# Fitting an antibody to the loops of a cupin

The site on this bacterial cupin domain-containing protein poses a mixed chemical problem. It consists mostly of loops, where a glutamate, threonines and histidines lie among nonpolar side chains. An antibody must cover the greasy parts while giving the polar groups partners in place of water.

Target sequence: MSASIFTHLDDNHPGPWNPHPAFTGVSLKATLCGADTNNAFSAHLVRIDPGCVIGMHTHETQCELHEVAEGSGQCVLAGEVLDYAPGVSAVMPVGAAHEVRAGKNGLKILAKFVPPLV

Starting antibody Fv: VH: EVQLVESGGGLVKPGGSLRLSCAASGFTFSDSVMNWVRQAPGKGLEWVGRIKIKRLGYPTDYAAPVKGRFTISRDDSKNTLYLQMNSLKSEDTAVYYCTTSIDSFYIPDALYYWGQGTLVTVSS VL: QSVLTQPPSVSGAPGQRVTISCTGSSSSSISRFLVYWYQQLPGTAPKLIIYGNSARASGVPDRFSASKSGPSASLAITGLQAEDEADYYCQSLDDSGTLRRVFGTGTKVTVL

A model of the two together, with the target as the first chain:
């Protein structure tokens, strides 16, 4: 087996969008798993349809980086509301409760998890 | 297959101490956040506390009624979770379960695997 | 400490539908956090049946469903069967201090 030297980590990444098992209007595409990164991190595309929400949750063992690629919305983190727009980045610390709400144009987020989620 | 097996329950007098163990197999114990949940006879479930993983420094959190009296620890080399219970009271009488989650999906907080429980009776 | 309130019991005949409510206090975790549901058959450990408000755990029949609206969550069992007779608990997070897991008061389902 050989790993690709080049891969698309954006919307051009091959493979299907999978619906999130718990959140309506949320779709996921894993772009890098732990095996691809020597167990350093995993990477994911997250698409949230207009007006849909990734409800308040935590990751008890991972830190998560959000990088907003498209659309608009908000993140609620530690009781504060953070406006999301293209170019905004935010860190979800280990164990920190957070929620992501898409605005009228939806949201697309490039997410990374340290250590890997998958 | 995943297994969680609690042991160490028994009868103890008020003010006494008891140490529970939970032997784990069938998953990567060292990567898993472990919890204790108890259930008094004929009553509902009550979260007791949790211990996280080595990479985070093994942080612990406890429910208010047990804080300062109970200590959660783990030995990753033995795949074993522990609950040290001191200054026991009659209201600590319960079946004690160890439990953990699967962290393979975007919803990591569920308590997916449970042991059979071990009974602790605190009685004079 | 926060309390998730459930009815103490519900009952239904075989084949019928029962619902179980789970309601938080005014500063409740349910409005903000995910809700999970557990089934506890007599003499056994609890078993996860619903996670993330509405997603069924592996092996759980589709006659179990759940939803959340504001401070209230609901578990529904359709096509009620004798083996569904159990205690059911909702669970969420509480951040009125340190983030903690909090369970509902529990509901006994009786199949008539």
């Amino acid at each position: 087996m050989s790993a690709s030297i080049f891969t698309h980590l954006d919307d051009n990444h091959p493979g299907p969008w999978n619906p999130h098992p718990a959140f309506t209007g949320v779709s996921l595409k894993a772009t890098l798993c732990g095996a691809d990164t020597n167990n350093a991190f995993s990477a994911h595309l997250v698409r949230i349809d207009p007006g849909c929400v990734i409800g308040m949750h935590t990751h008890e063992t991972q830190c998560e980086l959000h990088e907003v690629a498209e659309g608009s919305g908000q993140c609620v983190l530690a009781g504060e509301v953070l406006d999301y727009a293209p170019g905004v980045s935010a860190v979800m610390p280990v164990g920190a409760a957070h929620e992501v709400r898409a605005g009228k144009n939806g949201l697309k987020i490039l997410a990374k998890f340290v250590p890997p989620l998958v | 297959e995943v297994q969680l097996v609690e042991s160490g329950g028994g009868l103890v007098k008020p003010g006494g101490s008891l140490r529970l163990s939970c032997a784990a197999s069938g998953f990567t114990f060292s990567d898993s956040v472990m919890n204790w949940v108890r259930q008094a006879p004929g009553k509902g479930l009550e979260w007791v506390g949790r211990i996280k993983i080595k990479r985070l420094g093994y942080p612990t959190d406890y429910a208010a009624p047990v804080k300062g009296r109970f200590t959660i620890s783990r030995d990753d080399s033995k795949n074993t979770l522990y609950l040290q219970m001191n200054s026991l009271k009659s209201e600590d009488t319960a079946v004690y379960y160890c439990t953990t989650s699967i962290d393979s999906f975007y919803i990591p907080d569920a308590l997916y695997y449970w042991g059979q429980g071990t009974l602790v009776t605190v009685s004079s | 400490q926060s309390v998730l309130t459930q009815p103490p019991s519900v009952s239904g005949a075989p084949g019928q539908r029962v619902t179980i409510s789970c309601t938080g206090s005014s500063s409740s975790s349910i409005s903000r956090f995910l809700v999970y549901w557990y089934q506890q058959l007599p003499g056994t450990a609890p078993k996860l049946i619903i996670y993330g408000n509405s997603a069924r755990a592996s092996g759980v029949p589709d006659r179990f469903s759940a939803s959340k609206s504001g401070p209230s969550a609901s578990l529904a069992i359709t096509g009620l069967q004798a083996e569904d007779e159990a205690d059911y608990y909702c669970q969420s997070l509480d951040d009125s201090g340190t983030l903690r897991r909090v369970f509902g008061t529990g509901t006994k389902v009786t199949v008539l």

All structures and outcomes here are computed predictions, untested by experiment. Numbering is sequential along each chain. Antibody residues carry VH or VL, and unprefixed residues belong to the target.

## The VH loops and the polar stretch around Glu60

Round 1 changes VH aspartate 103 to tyrosine and VL serine 54 to tyrosine. The aspartate hydrogen-bonds to Thr61 and Gln62, and the serine grazes Ala22. The variant shows far poorer predicted binding than the start. It has no reliable pose, so losing those hydrogen bonds is only a possible cause.

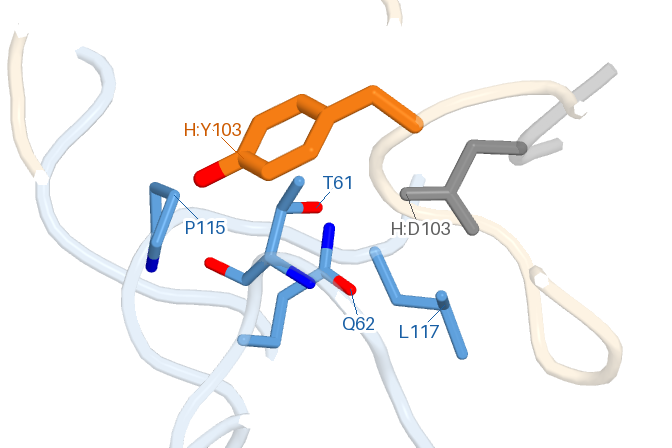
VH aspartate 103 to tyrosine, laid onto the earlier pose near Thr61 and Gln62, with the old side chain gray, the new orange and target residues blue. The close-ups each come from a single predicted structure, whose polar contacts are dashed; the text goes by what most predictions agree on, which may be fewer bonds.

Round 2 changes VH proline 108 to leucine and VH aspartate 109 to asparagine. The proline grazes Thr58, while the aspartate hydrogen-bonds to it near Glu60. Predicted affinity increases, and both substitutions are kept. The leucine rests against Phe23 and His57, and the asparagine retains the Thr58 bonds. Added packing and reduced charge repulsion probably outweigh the loss of VH Arg50's salt bridge to Glu60.

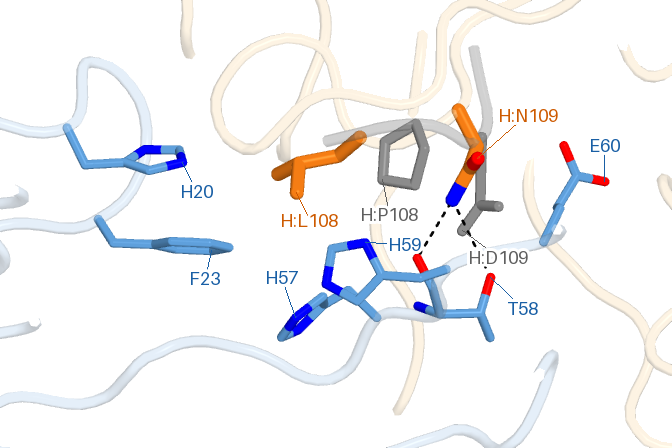
VH proline 108 to leucine and aspartate 109 to asparagine, near Phe23, His57, Thr58 and Glu60.

Round 3 changes VH asparagine 109 to aspartate, beside Thr58 and Glu60, and VL arginine 32 to serine, at the edge of Met56. Relative to the best design so far, the pair seems to disfavor the modelled complex. VH Ser101 and VH Asp103 lose hydrogen bonds to Glu60, plausibly because like charges meet again.

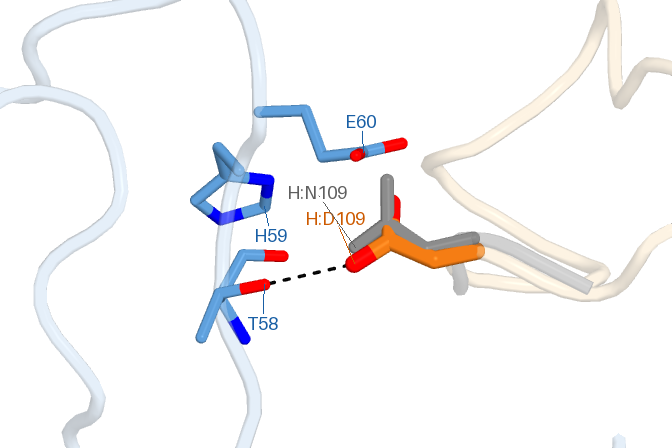
VH asparagine 109 to aspartate, near Thr58 and Glu60.

Round 4 changes VH arginine 55 to alanine (contacting Thr61 and Pro115), VH tyrosine 106 to phenylalanine (His20, Pro21, Leu28), VH leucine 108 to proline (Phe23, His57) and VL phenylalanine 33 to glycine (Met56). The set greatly weakens predicted affinity. No dependable pose emerges to show which loss matters.

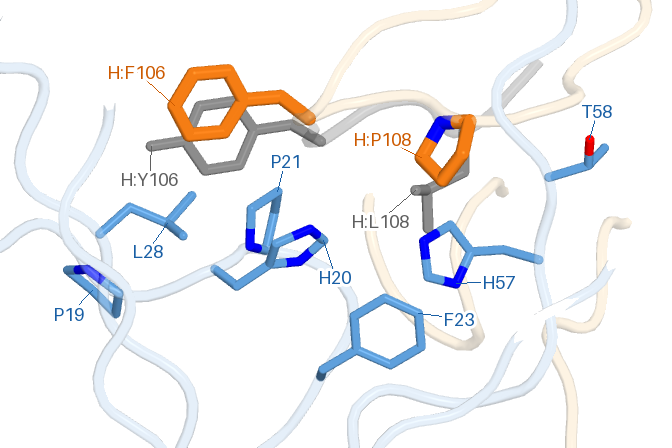
VH tyrosine 106 to phenylalanine and leucine 108 to proline, near His20, Phe23 and His57.

Round 5 changes VH leucine 56 to arginine (contacting Thr61 and Val94), VH serine 101 to glutamine (Glu60), VH asparagine 109 to arginine (Thr58, Glu60) and VL tyrosine 51 to leucine (Pro21). Computed affinity comes out far behind. Longer side chains may crowd the site, but the structure is too uncertain to tell.

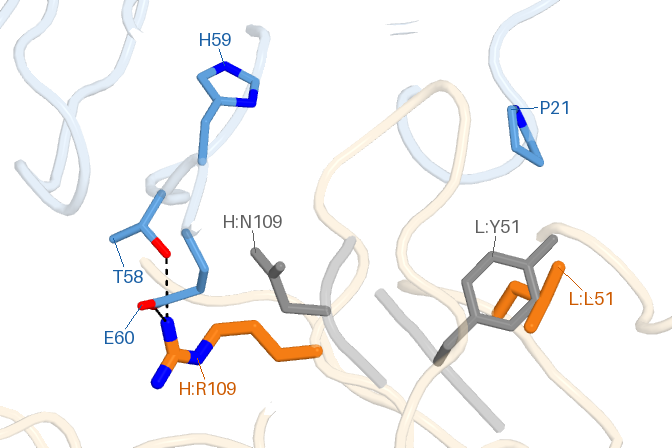
VH asparagine 109 to arginine and VL tyrosine 51 to leucine, with Pro21, Thr58 and Glu60.

## The Leu117 patch and the His20 loop

Round 6 changes VH serine 104 to arginine, VH phenylalanine 105 to serine, VL glycine 52 to phenylalanine and VL serine 54 to threonine. VH Phe105 lies against Leu28, His44, Phe113 and Leu117, while the others brush Leu117 or Ala22. Predicted binding strength shrinks. VH Ser105 only skims Leu117 and Val118, and the new VL ring on His20, Pro21 and Ala22 apparently cannot compensate.

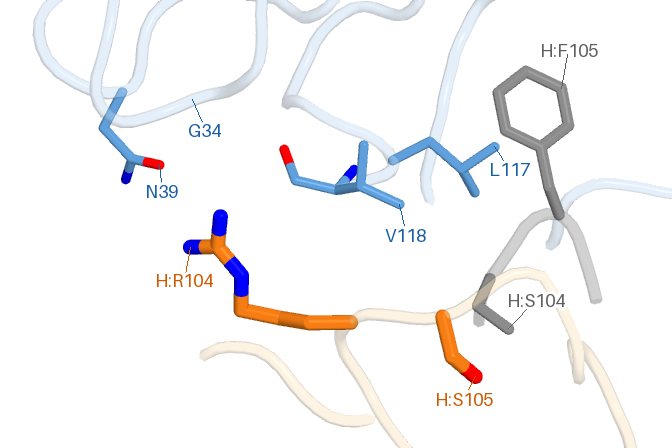
VH serine 104 to arginine and phenylalanine 105 to serine near Leu117 and Val118, with the old binder laid onto the new pose.

Round 7 changes VH valine 33 to isoleucine, against Glu60, and VL alanine 55 to glycine, against Pro21 and Ala22. The variant shows much poorer modelled binding. The isoleucine adds Thr61, the glycine scarcely reaches Pro21, and Glu60 loses three partners, including VL Arg101. Crowding at one site or lost packing at the other could be responsible.

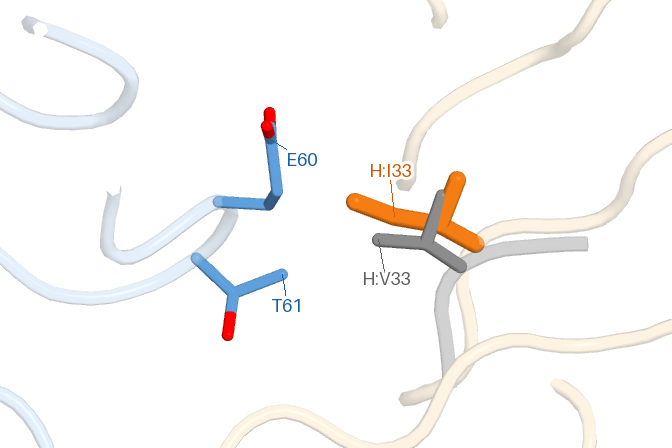
VH valine 33 to isoleucine, near Glu60 and Thr61.

Round 8 changes VH serine 104 to methionine, at the edge of Leu117, and VL alanine 55 to glutamine, against Pro21 and Ala22. Predicted affinity decreases sharply. The methionine finds no steady partner, the glutamine keeps only Pro21, and the pose shifts, perhaps to accommodate the added bulk.

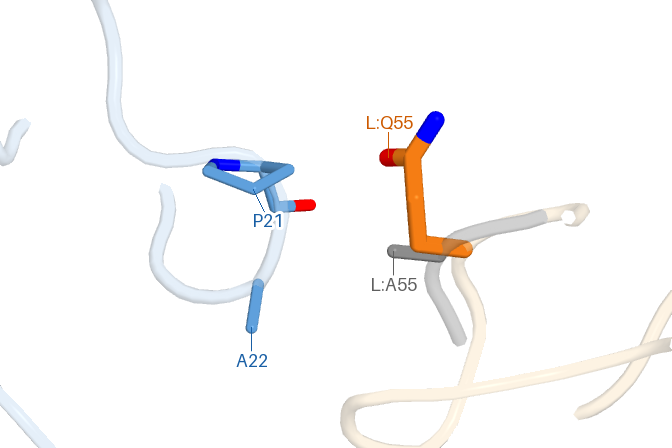
VL alanine 55 to glutamine, near Pro21 and Ala22.

Round 9 changes VH phenylalanine 105 to threonine (on the Leu117 patch), VH asparagine 109 to histidine (Thr58, Glu60), VL arginine 32 to tyrosine (grazing Met56) and VL alanine 55 to tryptophan (Pro21, Ala22). Together they are predicted to strongly disfavor complex formation. Without a trustworthy pose, contacts cannot explain why.

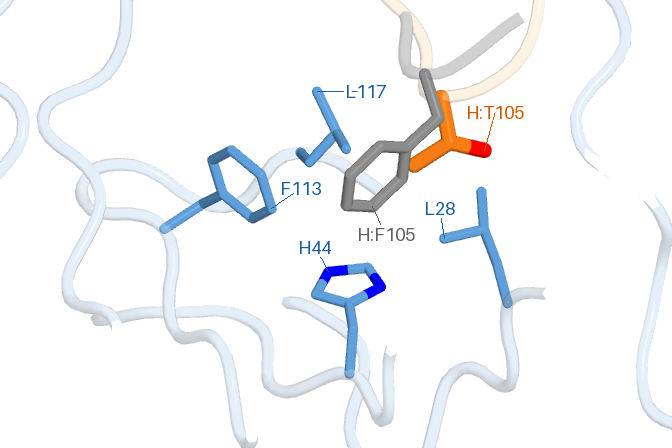
VH phenylalanine 105 to threonine, near Leu28, His44, Phe113 and Leu117.

Round 10 changes VH arginine 55 to alanine and VH tyrosine 106 to glycine. The arginine bonds to the Thr61 backbone, and the tyrosine covers His20, Pro21 and Leu28. This weakens predicted affinity. The alanine holds no steady contact and the glycine only faint ones, so both may be too short.

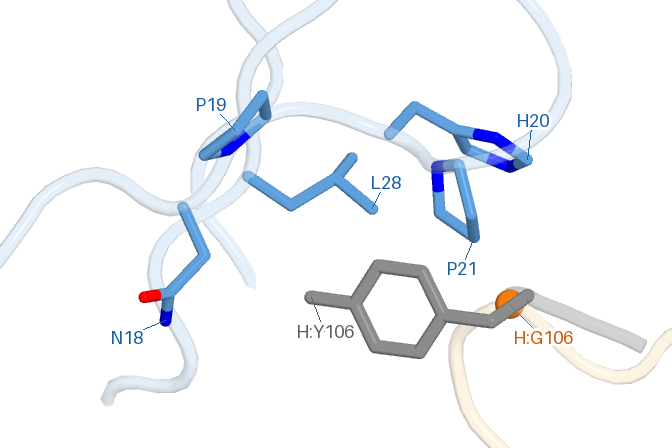
VH tyrosine 106 to glycine, near His20, Pro21 and Leu28.

Round 11 changes VH serine 101 to proline and VH phenylalanine 105 to proline. The serine hydrogen-bonds to Glu60, and the phenylalanine covers the Leu117 patch. Against the best design so far, still that of round 2, computed affinity comes out ahead, and both prolines stay. VH Pro101 merely brushes Glu60, which regains its salt bridge with VH Arg50. VH Pro105 keeps a backbone hydrogen bond to His20 and meets His44, Leu117 and Val118. The prolines may stiffen CDR-H3 in a suitable shape.

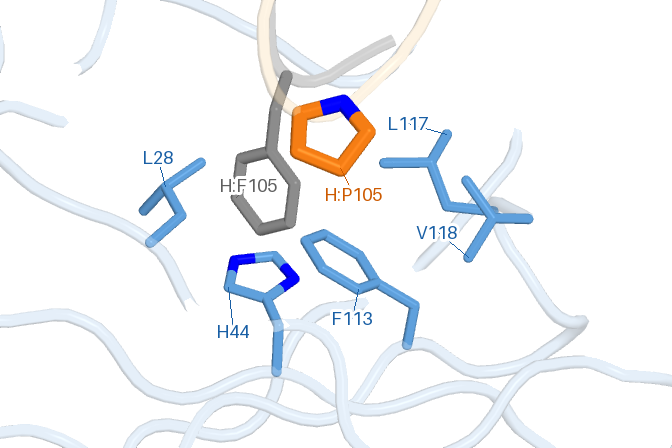
VH phenylalanine 105 to proline, near His44, Leu117 and Val118.

## The VL loops and CDR-H3 around Phe23

Round 12 changes VL leucine 34 to methionine, against Phe23, and VL glycine 52 to valine, at the edge of Ala22. Expected binding strength shrinks. The methionine keeps Phe23 and adds Gly55, and the valine settles against Ala22, so the contacts leave the decline unexplained.

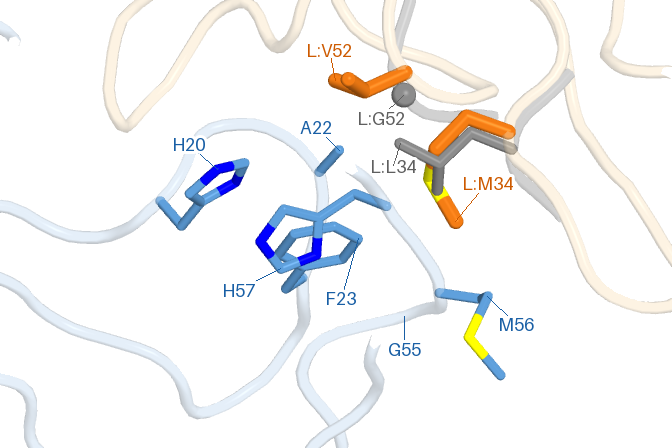
VL leucine 34 to methionine and glycine 52 to valine, near Ala22, Phe23 and Gly55.

Round 13 changes VH glycine 57 to asparagine and VH isoleucine 102 to valine, neither in steady target contact, plus VL phenylalanine 33 to tyrosine (on Met56) and VL serine 54 to lysine (grazing Pro21 and Ala22). The variant shows better predicted binding, and all four carry forward. Only the lysine gains contacts, lying against Ala22 and hydrogen-bonding to Thr24. Its reach may help, though its effect is not isolated.

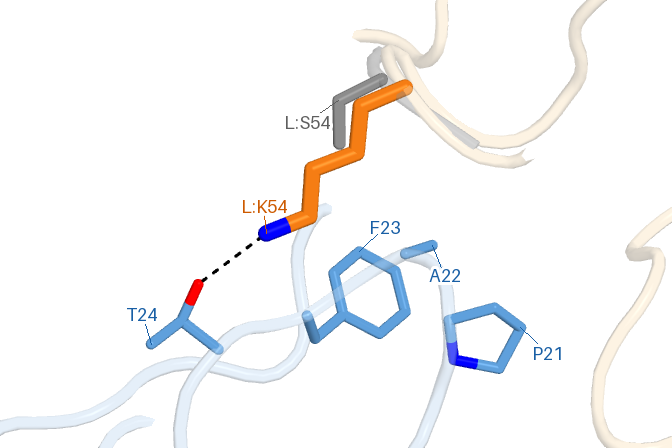
VL serine 54 to lysine, near Ala22 and Thr24.

Round 14 changes VH tyrosine 106 to glycine (contacting Asn18, His20, Pro21 and Leu28) and VH leucine 108 to proline (Phe23, His57). Modelled affinity decreases steeply. Both replacements hardly reach the target, suggesting that the larger side chains supply important packing.

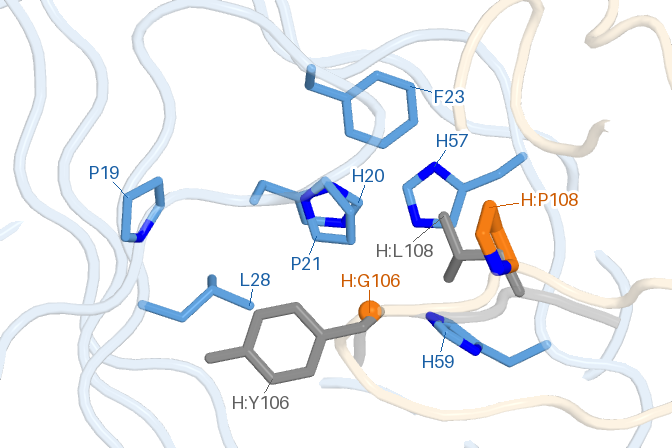
VH tyrosine 106 to glycine and leucine 108 to proline, near His20, Pro21, Phe23 and His57.

Round 15 changes VL leucine 34 to alanine, against Phe23, and VL alanine 55 to isoleucine, against Pro21. The pair seems to strongly disfavor the predicted complex. The alanine loses Phe23 while the isoleucine adds Ala22. VH Asp103 also loses His59 and Leu117, so the disturbance appears to spread across the interface.

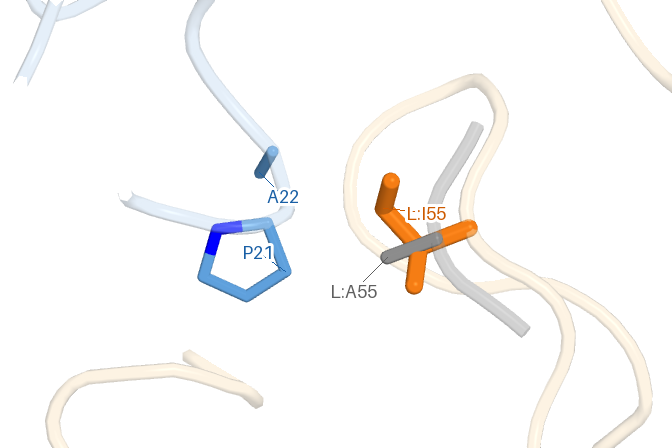
VL alanine 55 to isoleucine, near Pro21 and Ala22.

Round 16 changes VH aspartate 103 to glycine (contacting His59 and Leu117) and VL alanine 55 to leucine (Pro21). This greatly weakens computed affinity. The leucine retains Pro21, but the glycine has no steady partner, and CDR-H2 loses contacts with Glu60 and Thr61. The aspartate may help anchor that stretch, though the bulkier leucine could share the blame.

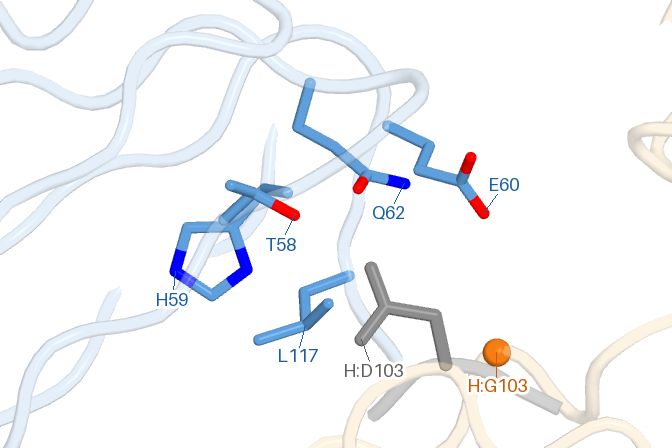
VH aspartate 103 to glycine, near His59, Glu60 and Leu117.

## The interface as a whole

The best design overall comes from round 13 and includes the substitutions of rounds 2 and 11. It is predicted to bind far better than the start, with a confidently modelled interface.

Final design: VH: EVQLVESGGGLVKPGGSLRLSCAASGFTFSDSVMNWVRQAPGKGLEWVGRIKIKRLNYPTDYAAPVKGRFTISRDDSKNTLYLQMNSLKSEDTAVYYCTTPVDSPYILNALYYWGQGTLVTVSS VL: QSVLTQPPSVSGAPGQRVTISCTGSSSSSISRYLVYWYQQLPGTAPKLIIYGNKARASGVPDRFSASKSGPSASLAITGLQAEDEADYYCQSLDDSGTLRRVFGTGTKVTVL

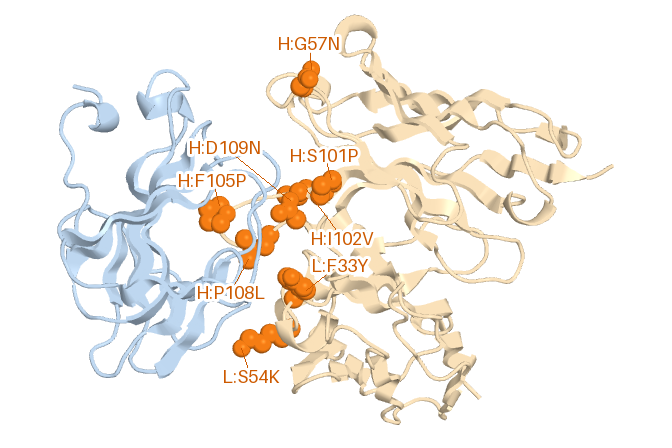
The final complex, with the target pale blue, the binder pale orange and side chains that differ from the start as orange spheres.

Along the polar stretch, the predictions favor salt bridges to Glu60 from VH Arg50 and VL Arg101, a neutral hydrogen-bonding residue at VH 109, aspartate at VH 103 for His59, and arginine at VH 55 for the Thr61 backbone. For packing, they favor proline at VH 105, tyrosine at VH 106, and leucines at VH 108 and VL 34 against Phe23. Lysine at VL 54 extends the interface to Thr24.

They disfavor negative charge at VH 109, trimming VH 106 or VH 108, and replacing VL Ala55, where every smaller or larger residue tried accompanies a large predicted loss. Because the substitutions always come in groups, each single-position preference remains an inference.